# Shaping a minibinder for a CsoR family regulator

An arginine projects from a helix of our target, a bacterial CsoR family transcriptional regulator, offering both a positive charge to pair with and a long side chain to lean against. Around it lies a largely helical site of charged, polar and small residues.

Target sequence: MEKECCCHKTKERDAKEYKDLCNRLSRIEGQIRGIKGMVEKDAYCIDILNQVSAAQSALNSFTKVLLDNHIKSCVVRDIKEGKDDTVEELVKTIGKFMR

Starting minibinder, 93 residues: HDIVVEVEAPPGRVYVVGVFEEDGIVYIFIYVVPASDPYEIEEFVYLYDKATGEVTKVEDLDDDEFDEYYQRYLKKGMDSDLDRQIEARLIPR

A model of the two together, with the target as the first chain:
Amino acid sequence: MEKECCCHKTKERDAKEYKDLCNRLSRIEGQIRGIKGMVEKDAYCIDILNQVSAAQSALNSFTKVLLDNHIKSCVVRDIKEGKDDTVEELVKTIGKFMR
Amino acid sequence: HDIVVEVEAPPGRVYVVGVFEEDGIVYIFIYVVPASDPYEIEEFVYLYDKATGEVTKVEDLDDDEFDEYYQRYLKKGMDSDLDRQIEARLIPR
């Protein structure tokens, strides 16, 4: 396993952070299965779209937590070690997601 | 709407994301997406007792308890008729 953590590298994970991320994904997976079930039962279109909107919000929340965890553990550590280019890599990465 | 759930939460969008019935109790899963911070979703479970008409909030819900309720929902699937009877209203915190 890789030992260094940066914007382009695998970071070490706190067991609590790992459990939270996995639980969030498990709930989102269940939401997707629920939507599939609604389609299979010919549920009303607007009801399906409402559930899709809820799943999108849950996924956005997961994405924010993932990014927050990266910033707090990887970027802060690298700044303390004098690796100033980590902030620049983070800004570039954020720019890719903010199109 | 026969079942009204009043949710104390920040202003934003409210979703009923799951509904099932078991032993005369309707289990209602709610997400609130705050307008001020749409990435900080608040999650709630409410119970509607069909015998009494009472709606109660499950207090102090941790991840394991939420997952236990949610797994029961997944086995049953969304009850579309009950979902249509539910109106979730935000009560600003």
């Amino acid at each position: 396993m890789e030992k260094e953590c940066c914007c382009h590298k695998t970071k070490e994970r706190d067991a609590k952070e790992y459990k939270d991320l996995c639980n969030r994904l498990s709930r989102i997976e269940g939401q997707i299965r629920g939507i599939k079930g609604m389609v299979e039962k010919d549920a009303y279109c607007i009801d399906i779209l409402n559930q899709v909107s809820a799943a999108q919000s849950a996924l956005n929340s997961f994405t924010k937590v993932l990014l927050d965890n990266h910033i707090k553990s990887c970027v802060v550590r690298d700044i303390k070690e004098g690796k100033d280019d980590t902030v620049e890599e983070l800004v570039k990465t954020i720019g890719k997601f903010m199109r | 709407h026969d079942i009204v759930v009043e949710v104390e939460a920040p202003p934003g969008r409210v979703y009923v994301v799951g509904v099932f019935e078991e032993d005369g109790i309707v289990y209602i899963f709610i997400y609130v997406v705050p307008a001020s911070d749409p990435y900080e979703i608040e999650e709630f479970v409410y119970l509607y007792d069909k015998a009494t008409g009472e709606v109660t909030k499950v207090e102090d819900l941790d991840d394991d308890e939420f997952d236990e309720y949610y797994q029961r929902y997944l086995k049953k699937g969304m009850d579309s008729d009950l979902d249509r009877q539910i109106e979730a209203r935000l009560i600003p915190r």

That arginine is the target's R27, and the binder meets the site with strands, loops and two helices. All structures and binding outcomes here come from computation, not from measurement. Each design is made from the running best and compared with it.

## 1. Y31M

Binder Y31, on strand 3, rests against target Q31. What happens when methionine replaces its ring?

The mutation is predicted to be beneficial and joins the running best. M31 lies against target A54, where a flexible nonpolar chain may fit more easily. Elsewhere, binder E43 settles against target R27, while binder D63 and D67 lose their salt bridges to it and binder I41 leaves target S57.

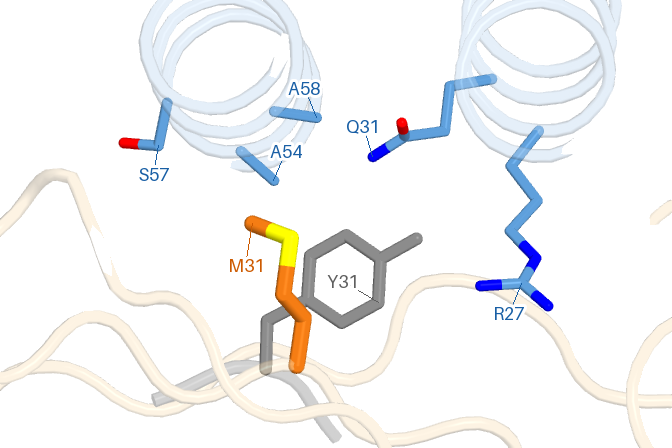
Y31M, with the old side chain in gray, the new one in orange, and target R27, Q31, A54, S57 and A58 in blue. Here and below, any dashes link polar atoms that lie close in one sampled model; some don't hold up in repeat predictions, and the text doesn't count them.

## 2. D64L

On helix 1, binder D64 forms a salt bridge with target K19. Can leucine, similarly branched but uncharged, stand in?

D64L is predicted to weaken binding greatly. No reliable bound arrangement emerges, so there are no new contacts to inspect, but losing the charge pair is a plausible cause.

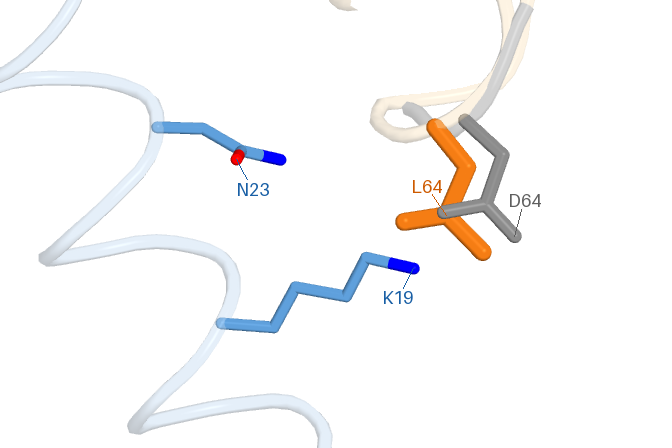
D64L overlaid on the earlier design's pose, near target K19 and N23.

## 3. Y39M

Binder Y39 sits in a loop, lying against target N60 and K64 while its backbone hydrogen-bonds to target S61. How does methionine fare here?

It is predicted to be severely damaging, and the binder can no longer be placed with confidence. It is tempting to blame the missing ring, but a single substitution cannot distinguish a need for tyrosine from a problem with methionine.

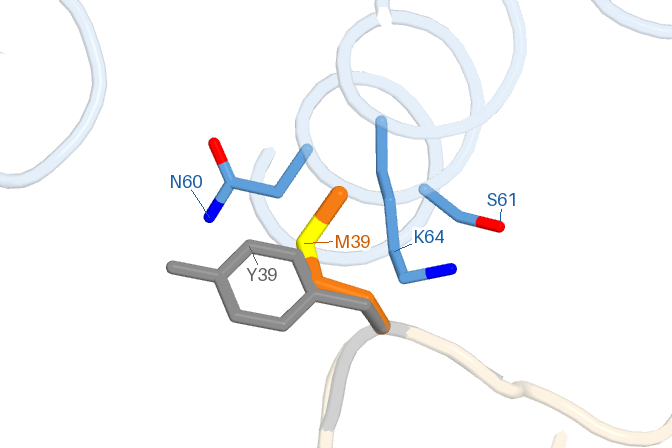
Y39M superimposed on the earlier pose, with target N60, S61 and K64.

## 4. F66R

The ring of binder F66, on helix 1, leans on target R27. What if it becomes an arginine too?

The prediction is strongly deleterious, with no dependable model of the complex. The mutation removes an aromatic surface and probably brings two positive charges together; either could contribute.

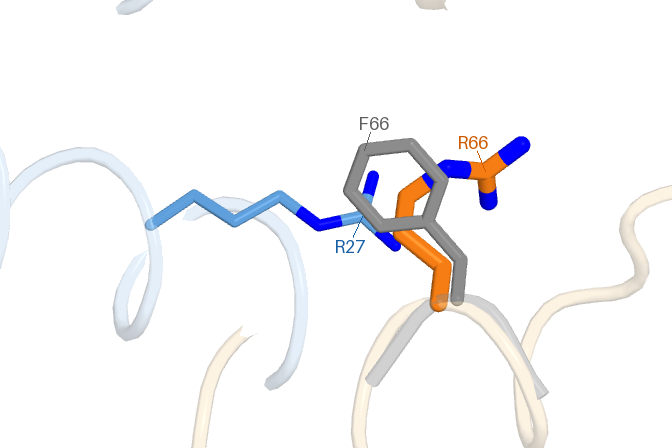
F66R placed on the earlier pose, beside target R27.

## 5. D67S

In the running best, binder D67 on helix 1 only grazes target N23 and R27. Does shortening it to serine matter?

Binding is predicted to be much weaker, and the binder's position becomes uncertain. Such faint contacts do not explain so large an effect, although the acid may help offset the charge of R27 from a distance.

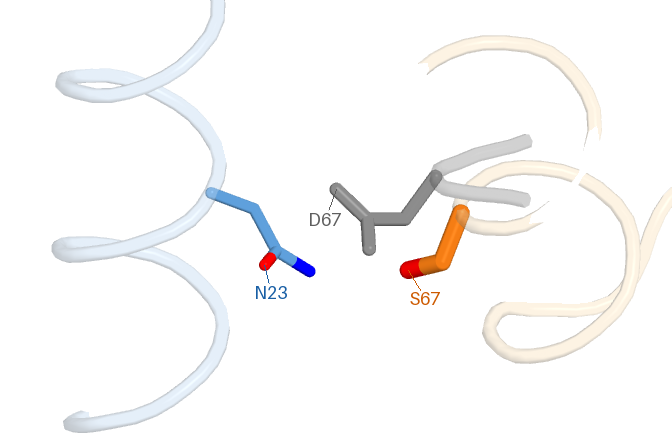
D67S overlaid on the earlier pose, next to target N23.

## 6. F66Q

Return to binder F66 and its contact with target R27. What does glutamine, polar but neutral, do in its place?

This too is predicted to be highly damaging, again without a trustworthy complex. Charge repulsion cannot account for both replacements, so the likelier shared cause is the loss of a broad, flat partner for the arginine.

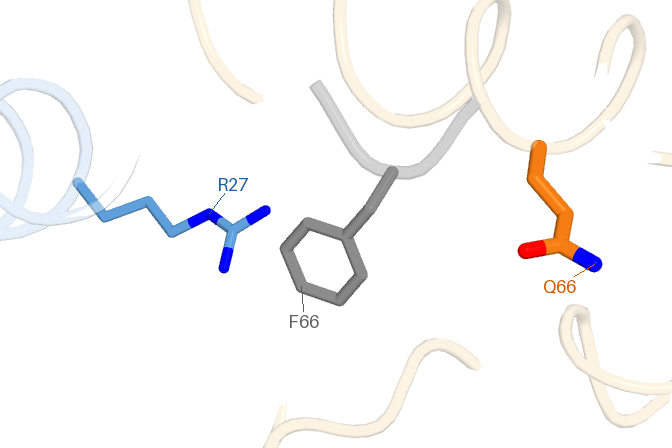
F66Q superimposed on the earlier pose, with target R27.

## 7. D67M and D83F

Binder D67 brushes target N23 and R27, while binder D83, on helix 2, has no lasting contact with the target. What follows when both acids become hydrophobic?

The pair is predicted to strengthen binding, and both mutations join Y31M in the running best. M67 lies along target N23 and R27, and F83 meets target Q51. Binder D63 also gains a hydrogen bond to N23 and recovers its salt bridge with R27.

Added buried surface is a likely reason, and methionine may supply packing that serine could not. Because the mutations arrive together, neither can take the credit alone.

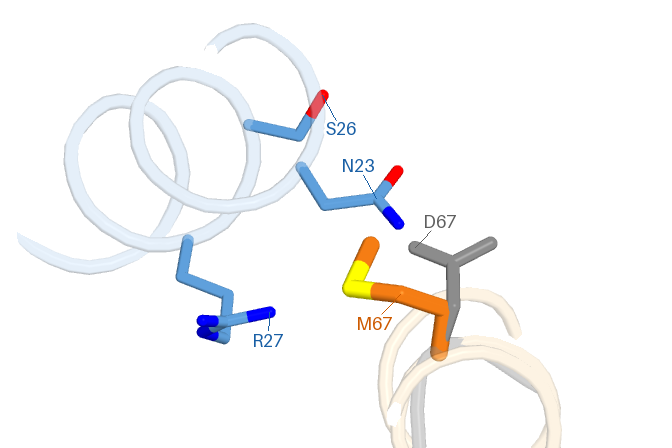
D67M with target N23, S26 and R27.

## 8. V17G

Binder V17, on strand 2, contacts target Q31. What is the effect of removing its side chain?

V17G is predicted to be deleterious. Glycine only skims target Q51, though binder I41 regains contact with target S57. The cost may come from lost bulk or a looser strand, since glycine favors that conformation much less than valine does.

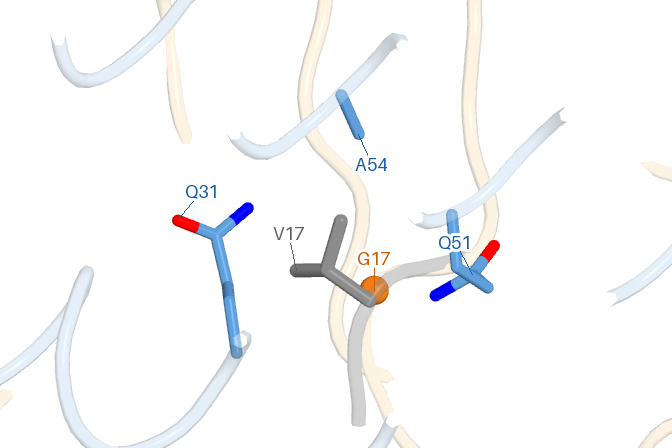
V17G among target Q31, Q51 and A54.

## 9. V17T

Suppose the same V17, resting on target Q31, becomes threonine. How does a hydroxyl compare with a methyl group?

The exchange is predicted to be neutral, and the running best keeps valine. T17 makes only glancing contact with target Q31, Q51 and A54. Set beside glycine, this suggests that a branched, strand-friendly shape matters more than close contact with Q31.

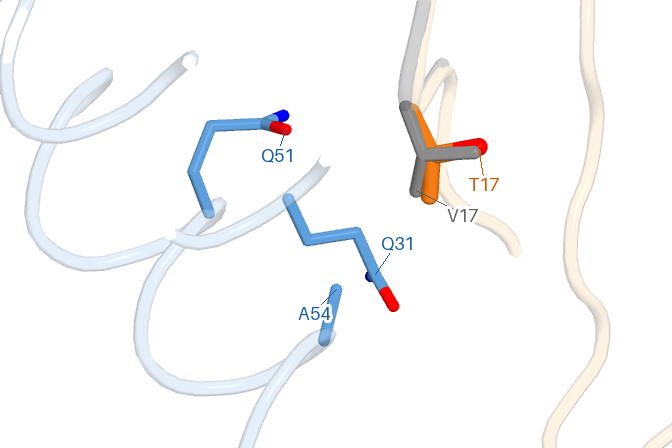
V17T with target Q31, Q51 and A54.

## 10. Y15V

Also on strand 2, binder Y15 covers target N50, S53 and A54 and hydrogen-bonds to S53. What comes of trading it for the smaller valine?

Y15V is predicted to be tolerated, with little change, and is not carried forward. Valine retains only the A54 contact, while binder I41 picks up target S57. That gain, or valine's preference for strands, may compensate; alternatively, the tyrosine's other contacts may be worth little.

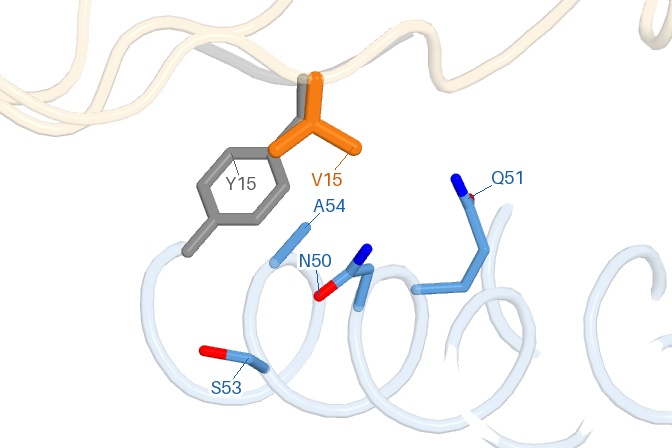
Y15V facing target N50, Q51, S53 and A54.

## 11. D63N

Binder D63, on helix 1, pairs with target R27 and hydrogen-bonds to target N23, but also sits near the negative charge of target D20. Where does a neutral amide leave the balance?

Predicted binding is about the same, so aspartate stays. N63 touches N23 and keeps the hydrogen bond. An attraction and a repulsion disappear together, and they may roughly cancel.

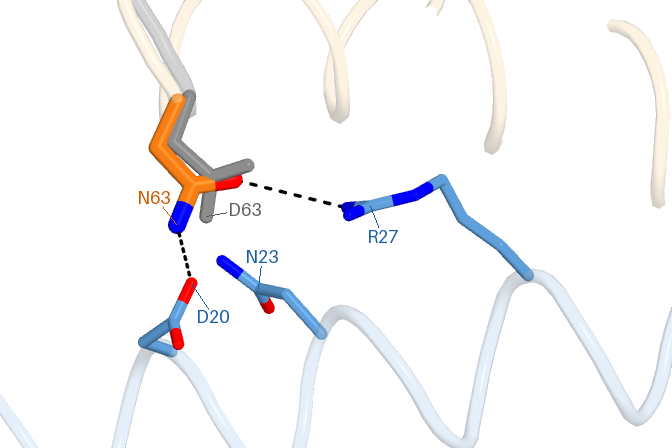
D63N near target D20, N23 and R27.

## 12. S80Y

Binder S80, on helix 2, scarcely reaches target K41. What does a bulky tyrosine do there?

S80Y is predicted to be advantageous and enters the running best. Y80 nestles against target M38, A43 and D47, with hydrogen bonds to D47 and the backbone of target Y44. Binder M78 and F83 now meet M38 as well.

Tyrosine seems to suit this mixed patch, its ring covering nonpolar surface while its hydroxyl is available to polar partners. A small hydrophobic cluster around M38 probably contributes too.

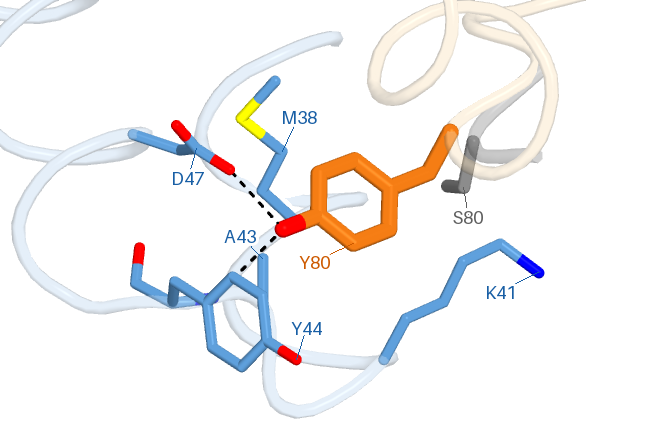
S80Y with target M38, K41, A43, Y44 and D47.

## 13. I41R and L74R

Binder I41, in a loop, sits against target A58 and S61, and binder L74, on helix 1, lightly touches target G30 and R33. How does the site receive arginines at both positions?

Together they are predicted to weaken binding, and neither is kept. R41 hardly engages A58 and S61. R74 forms a salt bridge with target E29 but approaches the positive R33. Binder V17 and V33 also lose contact with target Q31 and S57, respectively. Poorer packing and repulsion may outweigh the new bridge, though the blame cannot be divided between the mutations.

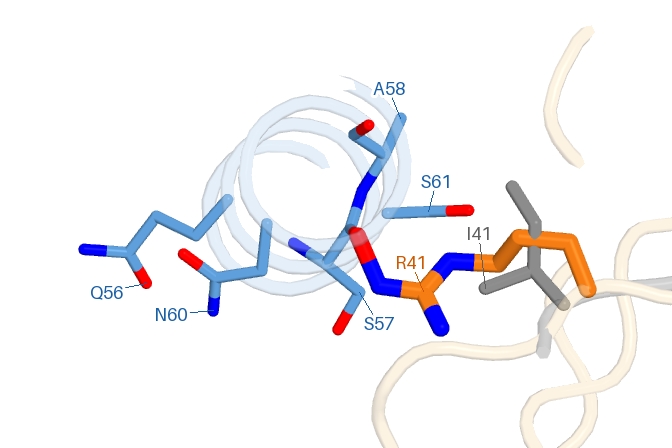
I41R alongside target Q56, S57, A58, N60 and S61.

## 14. E43F and D64L

Binder E43, on strand 4, lies against target R27 and forms a salt bridge with it, while binder D64 pairs with target K19. What if these two acids turn hydrophobic?

The combination is predicted to be very damaging and yields no credible bound structure. D64L already has a comparable effect alone in design 2, so we learn little about E43F, except that it does not rescue the leucine.

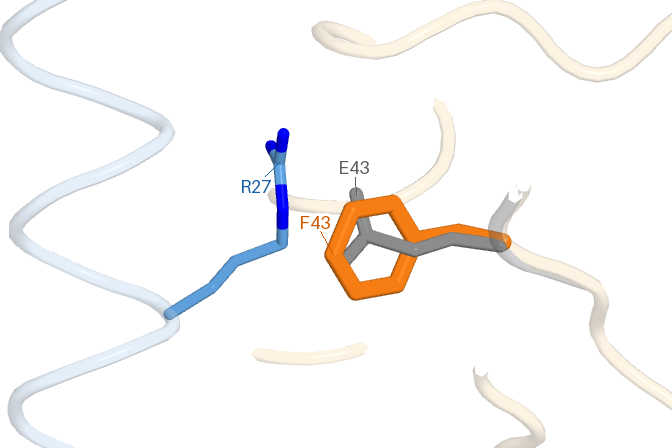
E43F laid over the earlier pose, beside target R27.

## 15. D63R and F83S

Binder D63 bonds with target N23 and R27 close to target D20, and binder F83 now rests on target M38, D47 and Q51. What results from reversing the charge of one and shrinking the other?

This design is predicted to be deleterious, leaving the running best unchanged. R63 trades the old bonds for a salt bridge with D20. S83 makes no consistent contact, and binder M78 parts from M38. Erosion of the hydrophobic cluster is a reasonable explanation, but the charge reversal could also contribute.

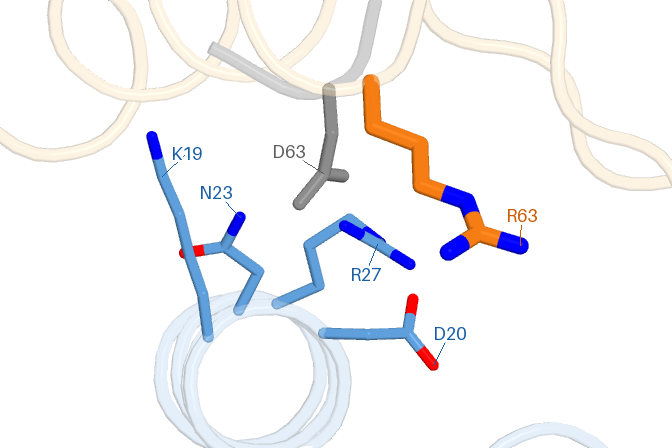
D63R with target K19, D20, N23 and R27.

## 16. Y39S

Binder Y39 still touches target N60 and K64, with its backbone bonded to target S61. After methionine, what should we expect from serine?

Serine is predicted to be neutral and is not adopted. S39 preserves the backbone hydrogen bond and the contact with K64, so the ring appears dispensable, at least in this running best. The contacts do not explain why methionine fares so differently, and the two mutations are made in different backgrounds.

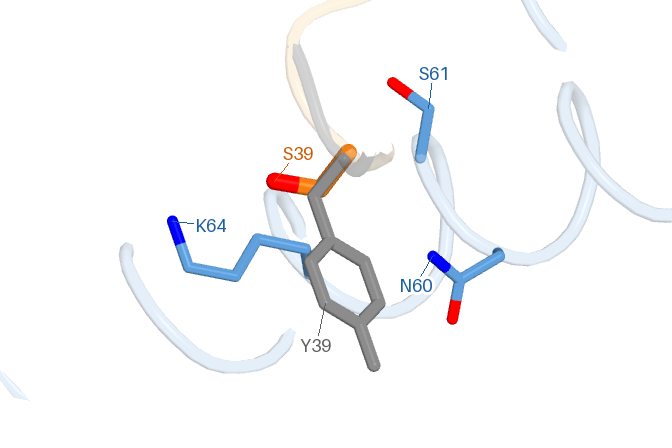
Y39S near target N60, S61 and K64.

## 17. R84S

On helix 2, binder R84 lies against target Y44 and hydrogen-bonds to it. How does the design respond to a short serine?

The mutation is predicted to be tolerated, without a gain that would displace the running best. S84 has no steady partner. Binder Y80 exchanges its A43 contact and Y44 backbone bond for contacts with target G37 and K41 and a bond to the backbone of target G34, while binder M78 leaves target M38. The tyrosine's new contacts may offset the losses.

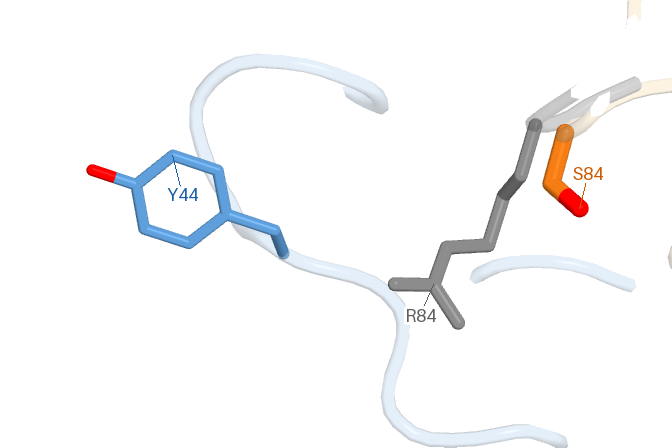
R84S beside target Y44.

## 18. R84I

And if R84, with its packing and hydrogen bond to target Y44, becomes a nonpolar isoleucine?

Once more the predicted effect is neutral, and arginine remains. I84 merely brushes target D47. Since both a polar and a nonpolar replacement are accepted, the arginine's hold on Y44 probably adds little.

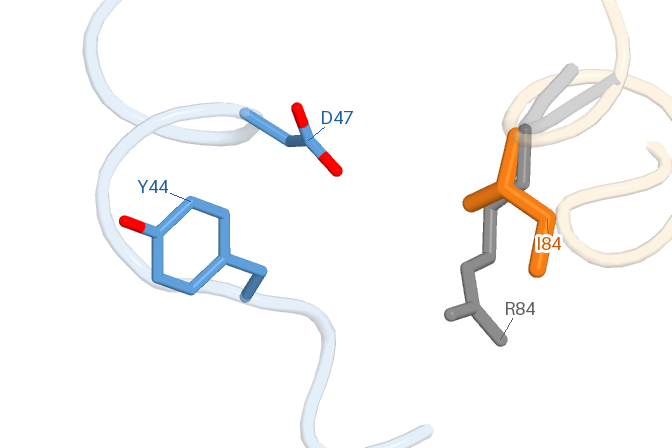
R84I with target Y44 and D47.

## What does this target want from a binder?

The best overall is design 12, which carries Y31M, D67M, S80Y and D83F and is predicted to bind far better than the start, with a confidently modelled interface.

Final sequence: HDIVVEVEAPPGRVYVVGVFEEDGIVYIFIMVVPASDPYEIEEFVYLYDKATGEVTKVEDLDDDEFMEYYQRYLKKGMDYDLFRQIEARLIPR

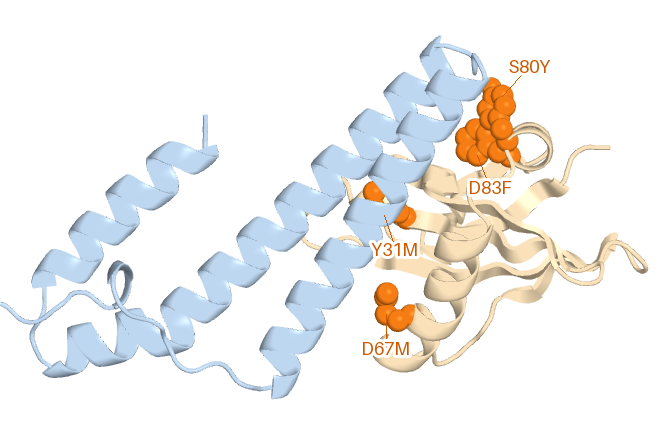
The whole final complex, with the target in pale blue, the binder in pale orange and side chains that differ from the start as orange spheres.

Around target R27, the predictions favor packing surface flanked by acids. The binder supplies an aromatic F66, with M67 alongside, and an acidic D64 for target K19. Binder E43 and D63 both pair with R27, although E43 is never varied alone and position 63 accepts a neutral amide.

Around target M38, D47 and Q51, they favor large aromatic side chains on helix 2: tyrosine at binder position 80 and, on the evidence of paired mutations only, phenylalanine at 83. Facing target A54, methionine is preferred to tyrosine at binder position 31, while position 17 suits a branched valine or threonine. Binder positions 15 and 84 accept smaller residues despite their modelled hydrogen bonds, and position 39 accepts serine with its backbone bond intact.

The changes to avoid in the binder, by these predictions, are leucine at 64, arginine or glutamine at 66, serine at 67, glycine at 17 and methionine at 39, along with the combinations of I41R with L74R and D63R with F83S.